Biochemist: This site on an Rrf2 family protein from Carboxydothermus mixes oily and aromatic side chains with lysines and glutamates, so a binder has to cover nonpolar surface without stranding charges away from water.

The target is: MQLTKQGEYALIALMDLAKLPKGQVVPVKTLAERLMLPEAFLAKIVQSLVKAGLVYTVKGPQGGVALLKDPEKITVLEVVEAVEGPIVLSQCINHPDICEKVEICPLHKIWHKVQQKLIEEFSSHNLLTLSKEGQLSGFLAE

The starting 79-residue minibinder is: GEERVYTLQEVLNRMAEIAAELSDDNPFEAYHEMLDILNAYLRAKGKKTLTIEEFKEFVSDFIEGVKEFEEEEEEEENQ

Here is the predicted structure of the unmutated complex.
């Protein structure tokens, strides 16, 4: 499994929003520039986050995007699944030869346990606890 | 003199166009073209320009993101 760039951008975007006062709205263009992305790319990511109930949008000159839930209630798993779909490490799909050669093997059981640990780990972190790095600034900060 | 000053969004959109048209033949040339565009923006803003080595990881990630968006848009059009 590899986290897509869209999943990474979603997490970073939401960490930026989580640092702001509750309900504060940030223009999509502003957030996109912090991530060094075209606005249209971030707008599509925001649509996925709206569908998942993690953010809402506001129209108008002071419009933009804001968190819909408290940051401590938004898990990393929810963000990743909002953008990438359910976390499923399907070793059989990725390695059908291995599954066919070893019917009930220790490796298959280990990989299933690893998948469960990954899901548990993503569920145990929320946007509030992920405040190690914050901002995609420094590079082109204005 | 001063070149026309592009906005950051204009720079990023131009870089995305280059990334979208990238073939496997000339990734090196595309990297330098995108860097030249970004450095022109940075010079116009009075900021330190970047070397190709400083830019390399960002541009690789940026290209990957652009390709992901292309794939998603193609899937939507086919539905």

Structural biologist: All structures and effects on binding here come from computed models of the complex, not from measurement. Each mutant is compared with the parent sequence, the best design up to that point.

Biochemist: What does Y41L+F58M+F69Q do to the binder?

Structural biologist: It is computed to be strongly unfavorable. In the parent sequence, Phe58 lies against target Met36 and Phe139, and Phe69 against target Gln6, Phe41, Lys44 and Ile45; binder Tyr41 has no consistent contact. Losing aromatic surface may hurt, but the mutant cannot be placed reliably, so its contacts are unknown.

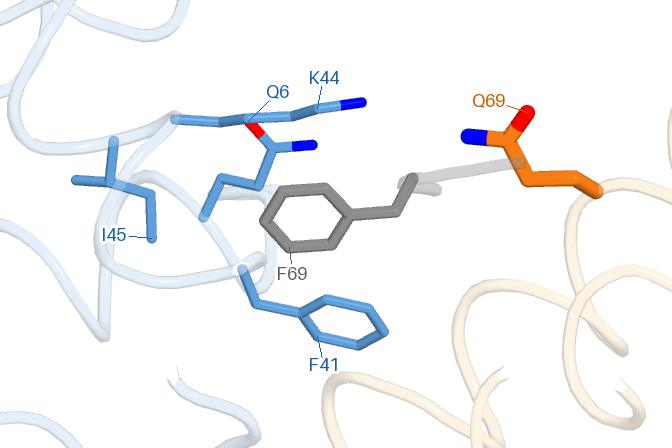
F69Q overlaid on the parent pose, with the old side chain gray, the new one orange, and target Gln6, Phe41, Lys44 and Ile45 blue. The close-ups each come from a single predicted structure, whose polar contacts are dashed; the text counts only contacts that most of the models share.

Biochemist: And Q9L+L50N+E73P?

Structural biologist: This is computed to be very unfavorable, with no dependable pose. Binder Gln9 normally hydrogen-bonds to the backbone of target Leu37 and Glu39, which leucine's side chain cannot do. The other substitutions replace Leu50, beside target Phe139, and Glu73, which forms a salt bridge with target Lys44.

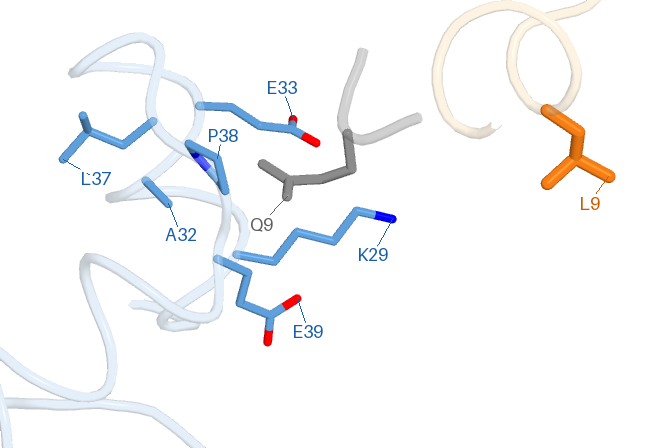
Q9L overlaid on the parent pose near target Lys29, Glu33, Leu37, Pro38 and Glu39.

Biochemist: How about N13K+F55W+F69H?

Structural biologist: It is computed to be markedly unfavorable, and its placement is uncertain. Binder Asn13 and Phe55 only graze target Pro38 and Phe139, respectively. Histidine keeps a ring at position 69 but may be too polar beside target Phe41 and Ile45.

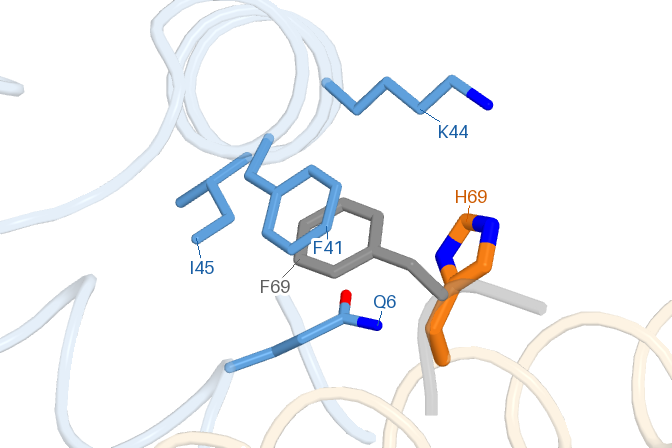
F69H overlaid on the parent pose near target Gln6, Phe41, Lys44 and Ile45.

Biochemist: What happens with L12I+A16Y+E64G?

Structural biologist: The combination is computed to be highly unfavorable. Binder Leu12 covers the target loop from Met36 to Pro38, Ala16 skims target Pro38 and Phe41, and Glu64 meets target Lys5. Tyrosine could crowd the interface and glycine loosen the binder's third helix, though no trustworthy pose confirms either.

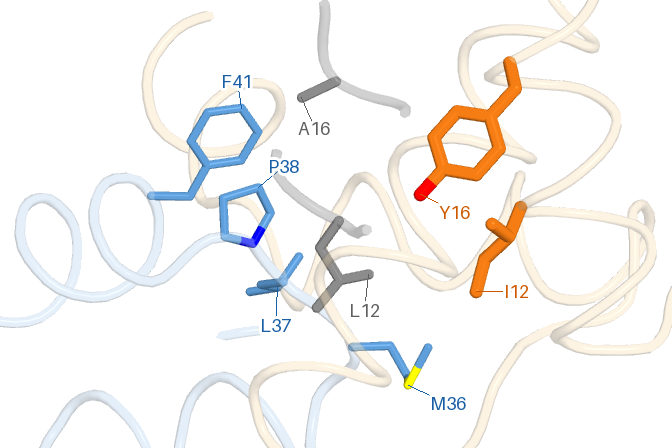
A16Y and L12I overlaid on the parent pose near target Met36, Leu37, Pro38 and Phe41.

Biochemist: And L8Q+L12F+L50N?

Structural biologist: That is computed to be strongly unfavorable, with the docking unresolved. Binder Leu8 and Leu12 share target Met36, while Leu50 meets target Phe139. Making two leucines polar and enlarging the other plausibly spoils this nonpolar fit.

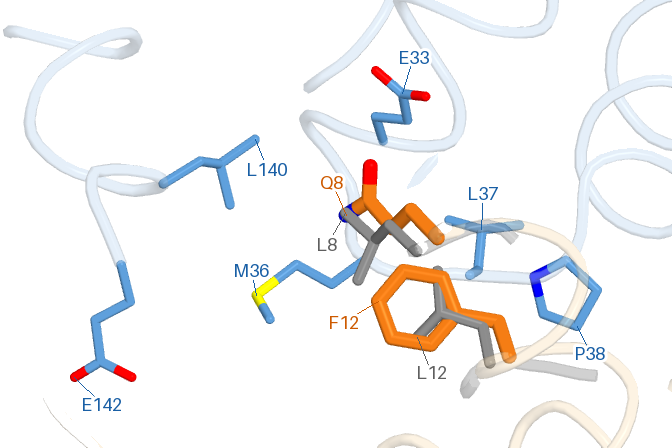
L12F and L8Q with target Glu33, Met36, Leu37 and Pro38.

Biochemist: What of L50G+G65P+E68S?

Structural biologist: It is computed to be very unfavorable, and no convincing complex emerges. Binder Glu68 hydrogen-bonds to the backbone of target Lys5 and Gln6, which serine may not reach. Proline could kink the third helix where Gly65 brushes target Lys5 and Phe41, and the Leu50 side chain disappears.

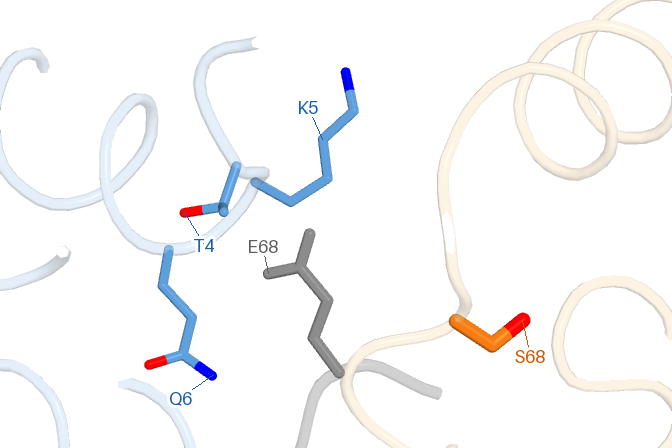
E68S overlaid on the parent pose near target Thr4, Lys5 and Gln6.

Biochemist: How does L8K+K47R+F69Y fare?

Structural biologist: This mutant is computed to be sharply unfavorable. Lysine brings charge where binder Leu8 meets target Glu33 and Met36, and tyrosine adds a hydroxyl to the well-surrounded Phe69 ring. Binder Lys47 hydrogen-bonds to the backbone of target Leu140, as arginine also might. Without a reliable pose, the cause stays open.

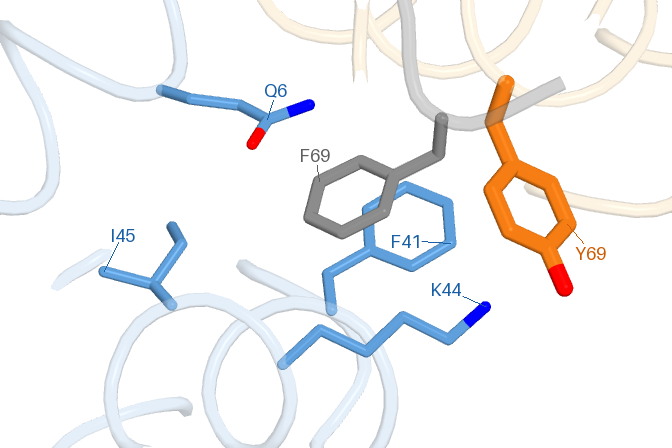
F69Y overlaid on the parent pose near target Gln6, Phe41, Lys44 and Ile45.

Biochemist: And L8I+F58L+F62R?

Structural biologist: It is computed to be strongly unfavorable, with no secure placement. Binder Phe62 rests on target Pro38, a nonpolar ring that probably suits arginine poorly. The other substitutions reshape side chains touching target Met36.

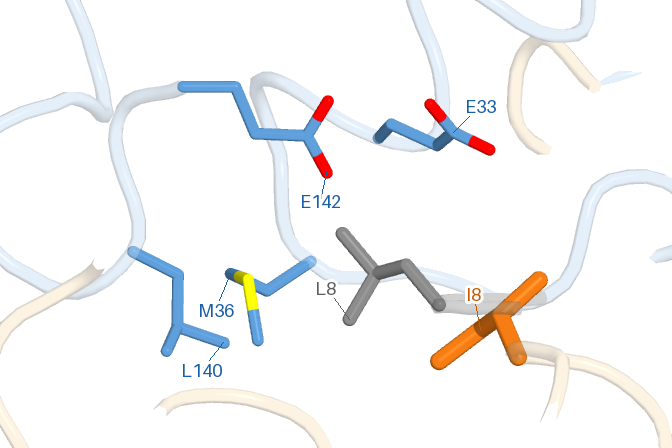
L8I overlaid on the parent pose near target Glu33, Met36, Leu140 and Glu142.

Biochemist: What about L38I+E64W+E72I?

Structural biologist: The set is computed to be highly unfavorable, and its geometry is doubtful. Isoleucine cannot keep binder Glu72's hydrogen bond to target Gln6, and tryptophan removes a negative charge beside target Lys5. Binder Leu38 only skims target Phe139 and Leu140.

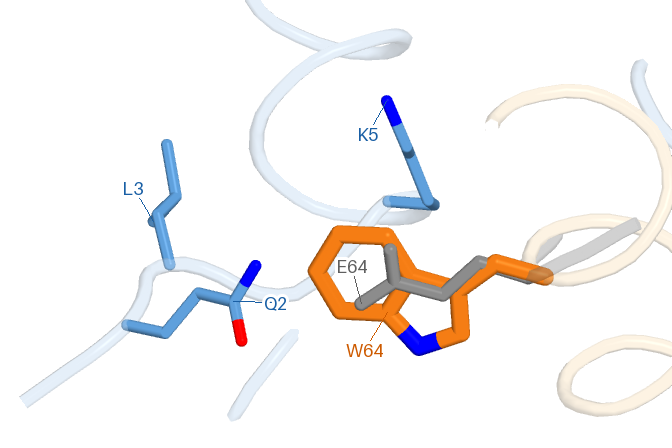
E64W with target Gln2, Leu3 and Lys5.

Biochemist: And N13Y+Y41F+L42F?

Structural biologist: That is computed to be very unfavorable and yields no credible pose. Of these binder residues, only Leu42 makes a firm contact, with target Leu140. The contacts do not explain so large a loss.

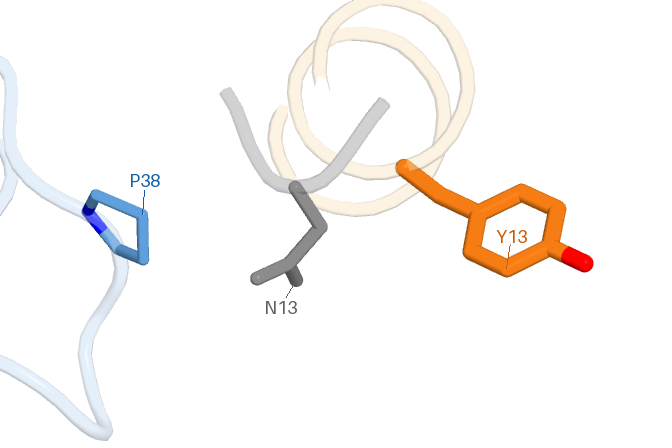
N13Y overlaid on the parent pose near target Pro38.

Biochemist: What comes of L12A+L42I+D61N?

Structural biologist: It is computed to be markedly unfavorable, leaving the pose unsettled. Asparagine lacks the charge for binder Asp61's salt bridge with target Lys5, alanine presumably covers less of the target's Met36 loop, and isoleucine alters the shape facing target Leu140.

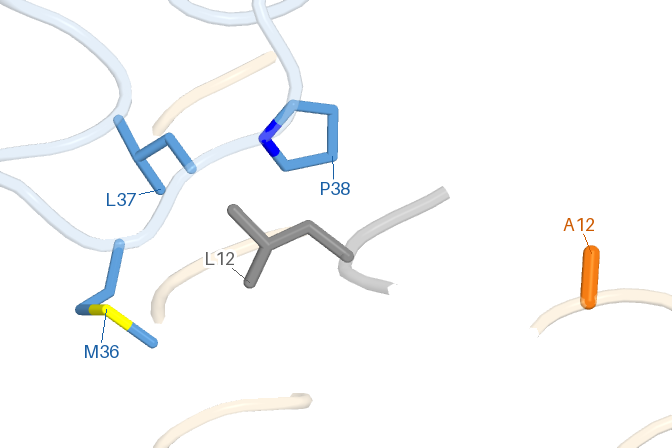
L12A overlaid on the parent pose near target Met36, Leu37 and Pro38.

Biochemist: How about L38M+K47R+G65L?

Structural biologist: This is computed to be strongly favorable, and all three substitutions enter the parent sequence. Where Gly65 hardly reaches the target, Leu65 nestles against its Lys5, Gln6, Tyr9 and Phe41. Binder Met38 and Arg47 both lean on target Leu140, with arginine keeping the backbone hydrogen bond. Binder Ala16 and Phe55 also close onto target Phe41 and Phe139, respectively. Leucine plausibly fills a gap beside aromatic rings and steadies the helix, but its contribution is not isolated.

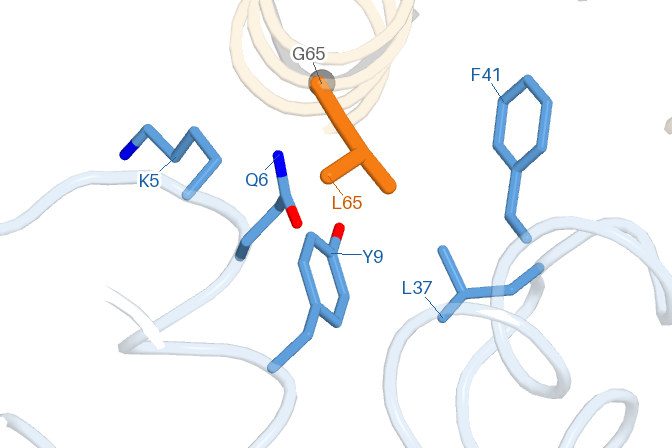
G65L with target Lys5, Gln6, Tyr9, Leu37 and Phe41.

Biochemist: What does R47E+E64A+V66R do?

Structural biologist: It is computed to be highly unfavorable. Glu47 loses arginine's hold on target Leu140, binder Met38 and Leu42 leave that residue too, and Phe55 leaves target Phe139. Ala64 and Arg66 still meet target Lys5 and Phe41, respectively. New contacts, including binder Asp61 with target Tyr9, apparently fail to compensate.

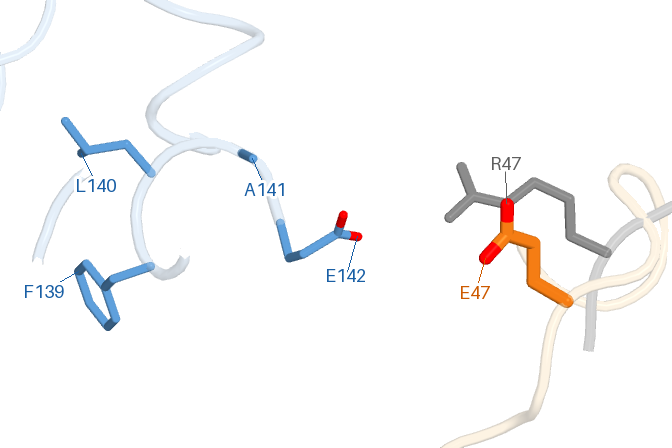
R47E with target Phe139, Leu140, Ala141 and Glu142.

Biochemist: And L42A+F69W+E72D?

Structural biologist: The mutant is computed to be unfavorable. Ala42 no longer reaches target Leu140. Trp69 keeps target Phe41 and Lys44 but trades Gln6 and Ile45 for Ala40, suggesting that the larger ring sits differently. Asp72 retains the hydrogen bond to target Gln6 and adds a salt bridge with Lys44, seemingly too little to offset the losses.

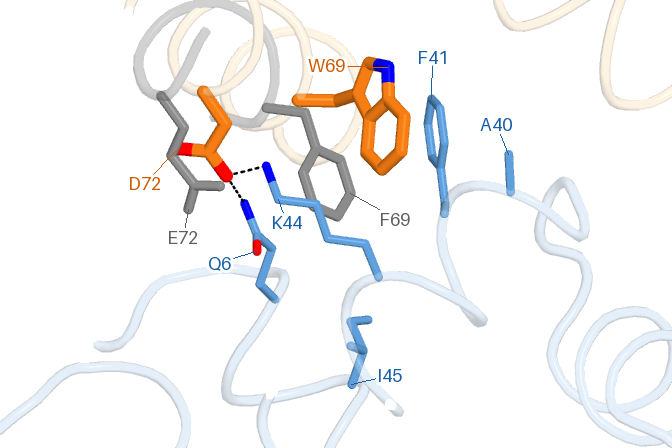
F69W and E72D with target Gln6, Ala40, Phe41, Lys44 and Ile45.

Biochemist: What about R47S+F58Y+E73L?

Structural biologist: It is computed to be about neutral, so the parent sequence stays. Tyr58 keeps phenylalanine's contacts with target Met36 and Phe139 and adds a hydrogen bond to the Met36 backbone. Ser47 lets go of target Leu140, and Leu73 gives up a faint contact with target Lys44. Gain and loss may cancel.

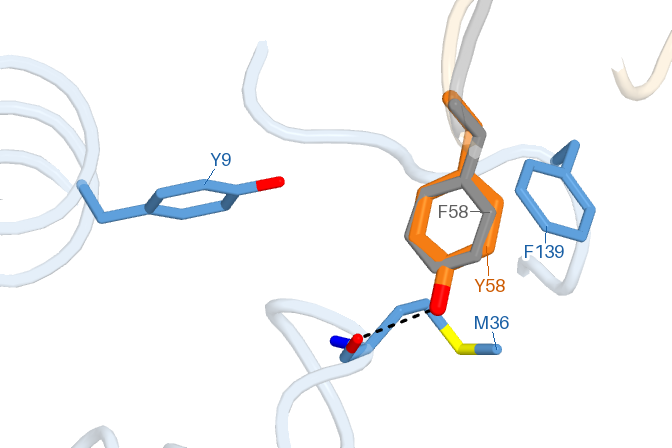
F58Y with target Tyr9, Met36 and Phe139.

Biochemist: How does L42A+E64Y+F69M fare?

Structural biologist: That combination is computed to be unfavorable. Ala42 again loses target Leu140. Tyr64 still touches target Lys5, but without a complementary charge, and Met69 keeps target Gln6, Phe41 and Ile45 while losing Lys44. Both mutants carrying L42A fall behind, which casts suspicion on it without proving it responsible.

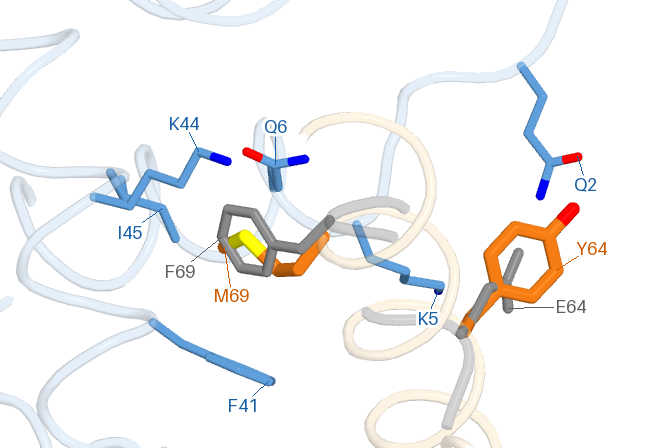
F69M and E64Y with target Lys5, Gln6, Phe41, Lys44 and Ile45.

Biochemist: And F58Y+V66A+F69M?

Structural biologist: It is computed to be favorable and becomes the parent sequence. Tyr58 again hydrogen-bonds to the backbone of target Met36, Ala66 keeps valine's contact with target Phe41, and Met69 reaches all of phenylalanine's partners. Binder Glu76 gains a salt bridge with target Lys44, although some packing against target Phe139 and Leu140 is lost. Since F58Y also appears in a neutral mutant and F69M in an unfavorable one, context seems to matter; perhaps alanine gives the flexible methionine room.

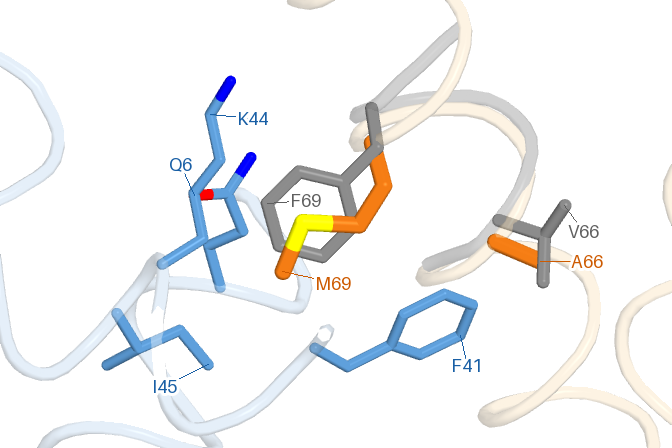
F69M and V66A with target Gln6, Phe41, Lys44 and Ile45.

Biochemist: Which design is best overall?

Structural biologist: The one carrying L38M+K47R+F58Y+G65L+V66A+F69M, computed to be far more favorable than the start: GEERVYTLQEVLNRMAEIAAELSDDNPFEAYHEMLDIMNAYLRAKGRKTLTIEEFKEYVSDFIELAKEMEEEEEEEENQ

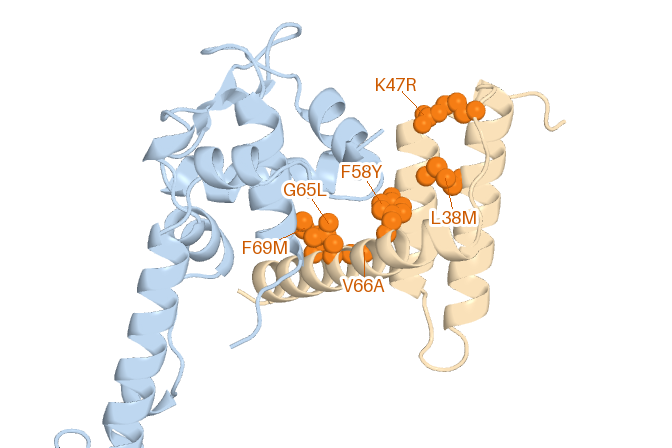
The final complex, with the target pale blue, the binder pale orange, and side chains that differ from the start as orange spheres.

Biochemist: So what does this target want from a binder?

Structural biologist: The predictions favor a nonpolar center with well-placed hydrogen bonds. Binder Leu8, Leu12, Met38, Tyr58 and Phe62 cover the target loop from Met36 to Pro38. Around target Phe41, they favor leucine at binder position 65 and methionine at 69, with small alanines at 16 and 66. Binder Gln9, Tyr58 and Glu68 supply polar groups that reach the target backbone, while acidic Asp61 pairs with target Lys5, and Glu72 and Glu76 with target Lys44.

Because the substitutions come in groups, each warning is tentative. The predictions disfavor combinations that put polar or charged groups at binder positions 8, 62 or 66, replace Leu12 or Leu42, remove the acids facing target Lys5, place a larger or more polar ring at 69, or introduce proline into the third helix.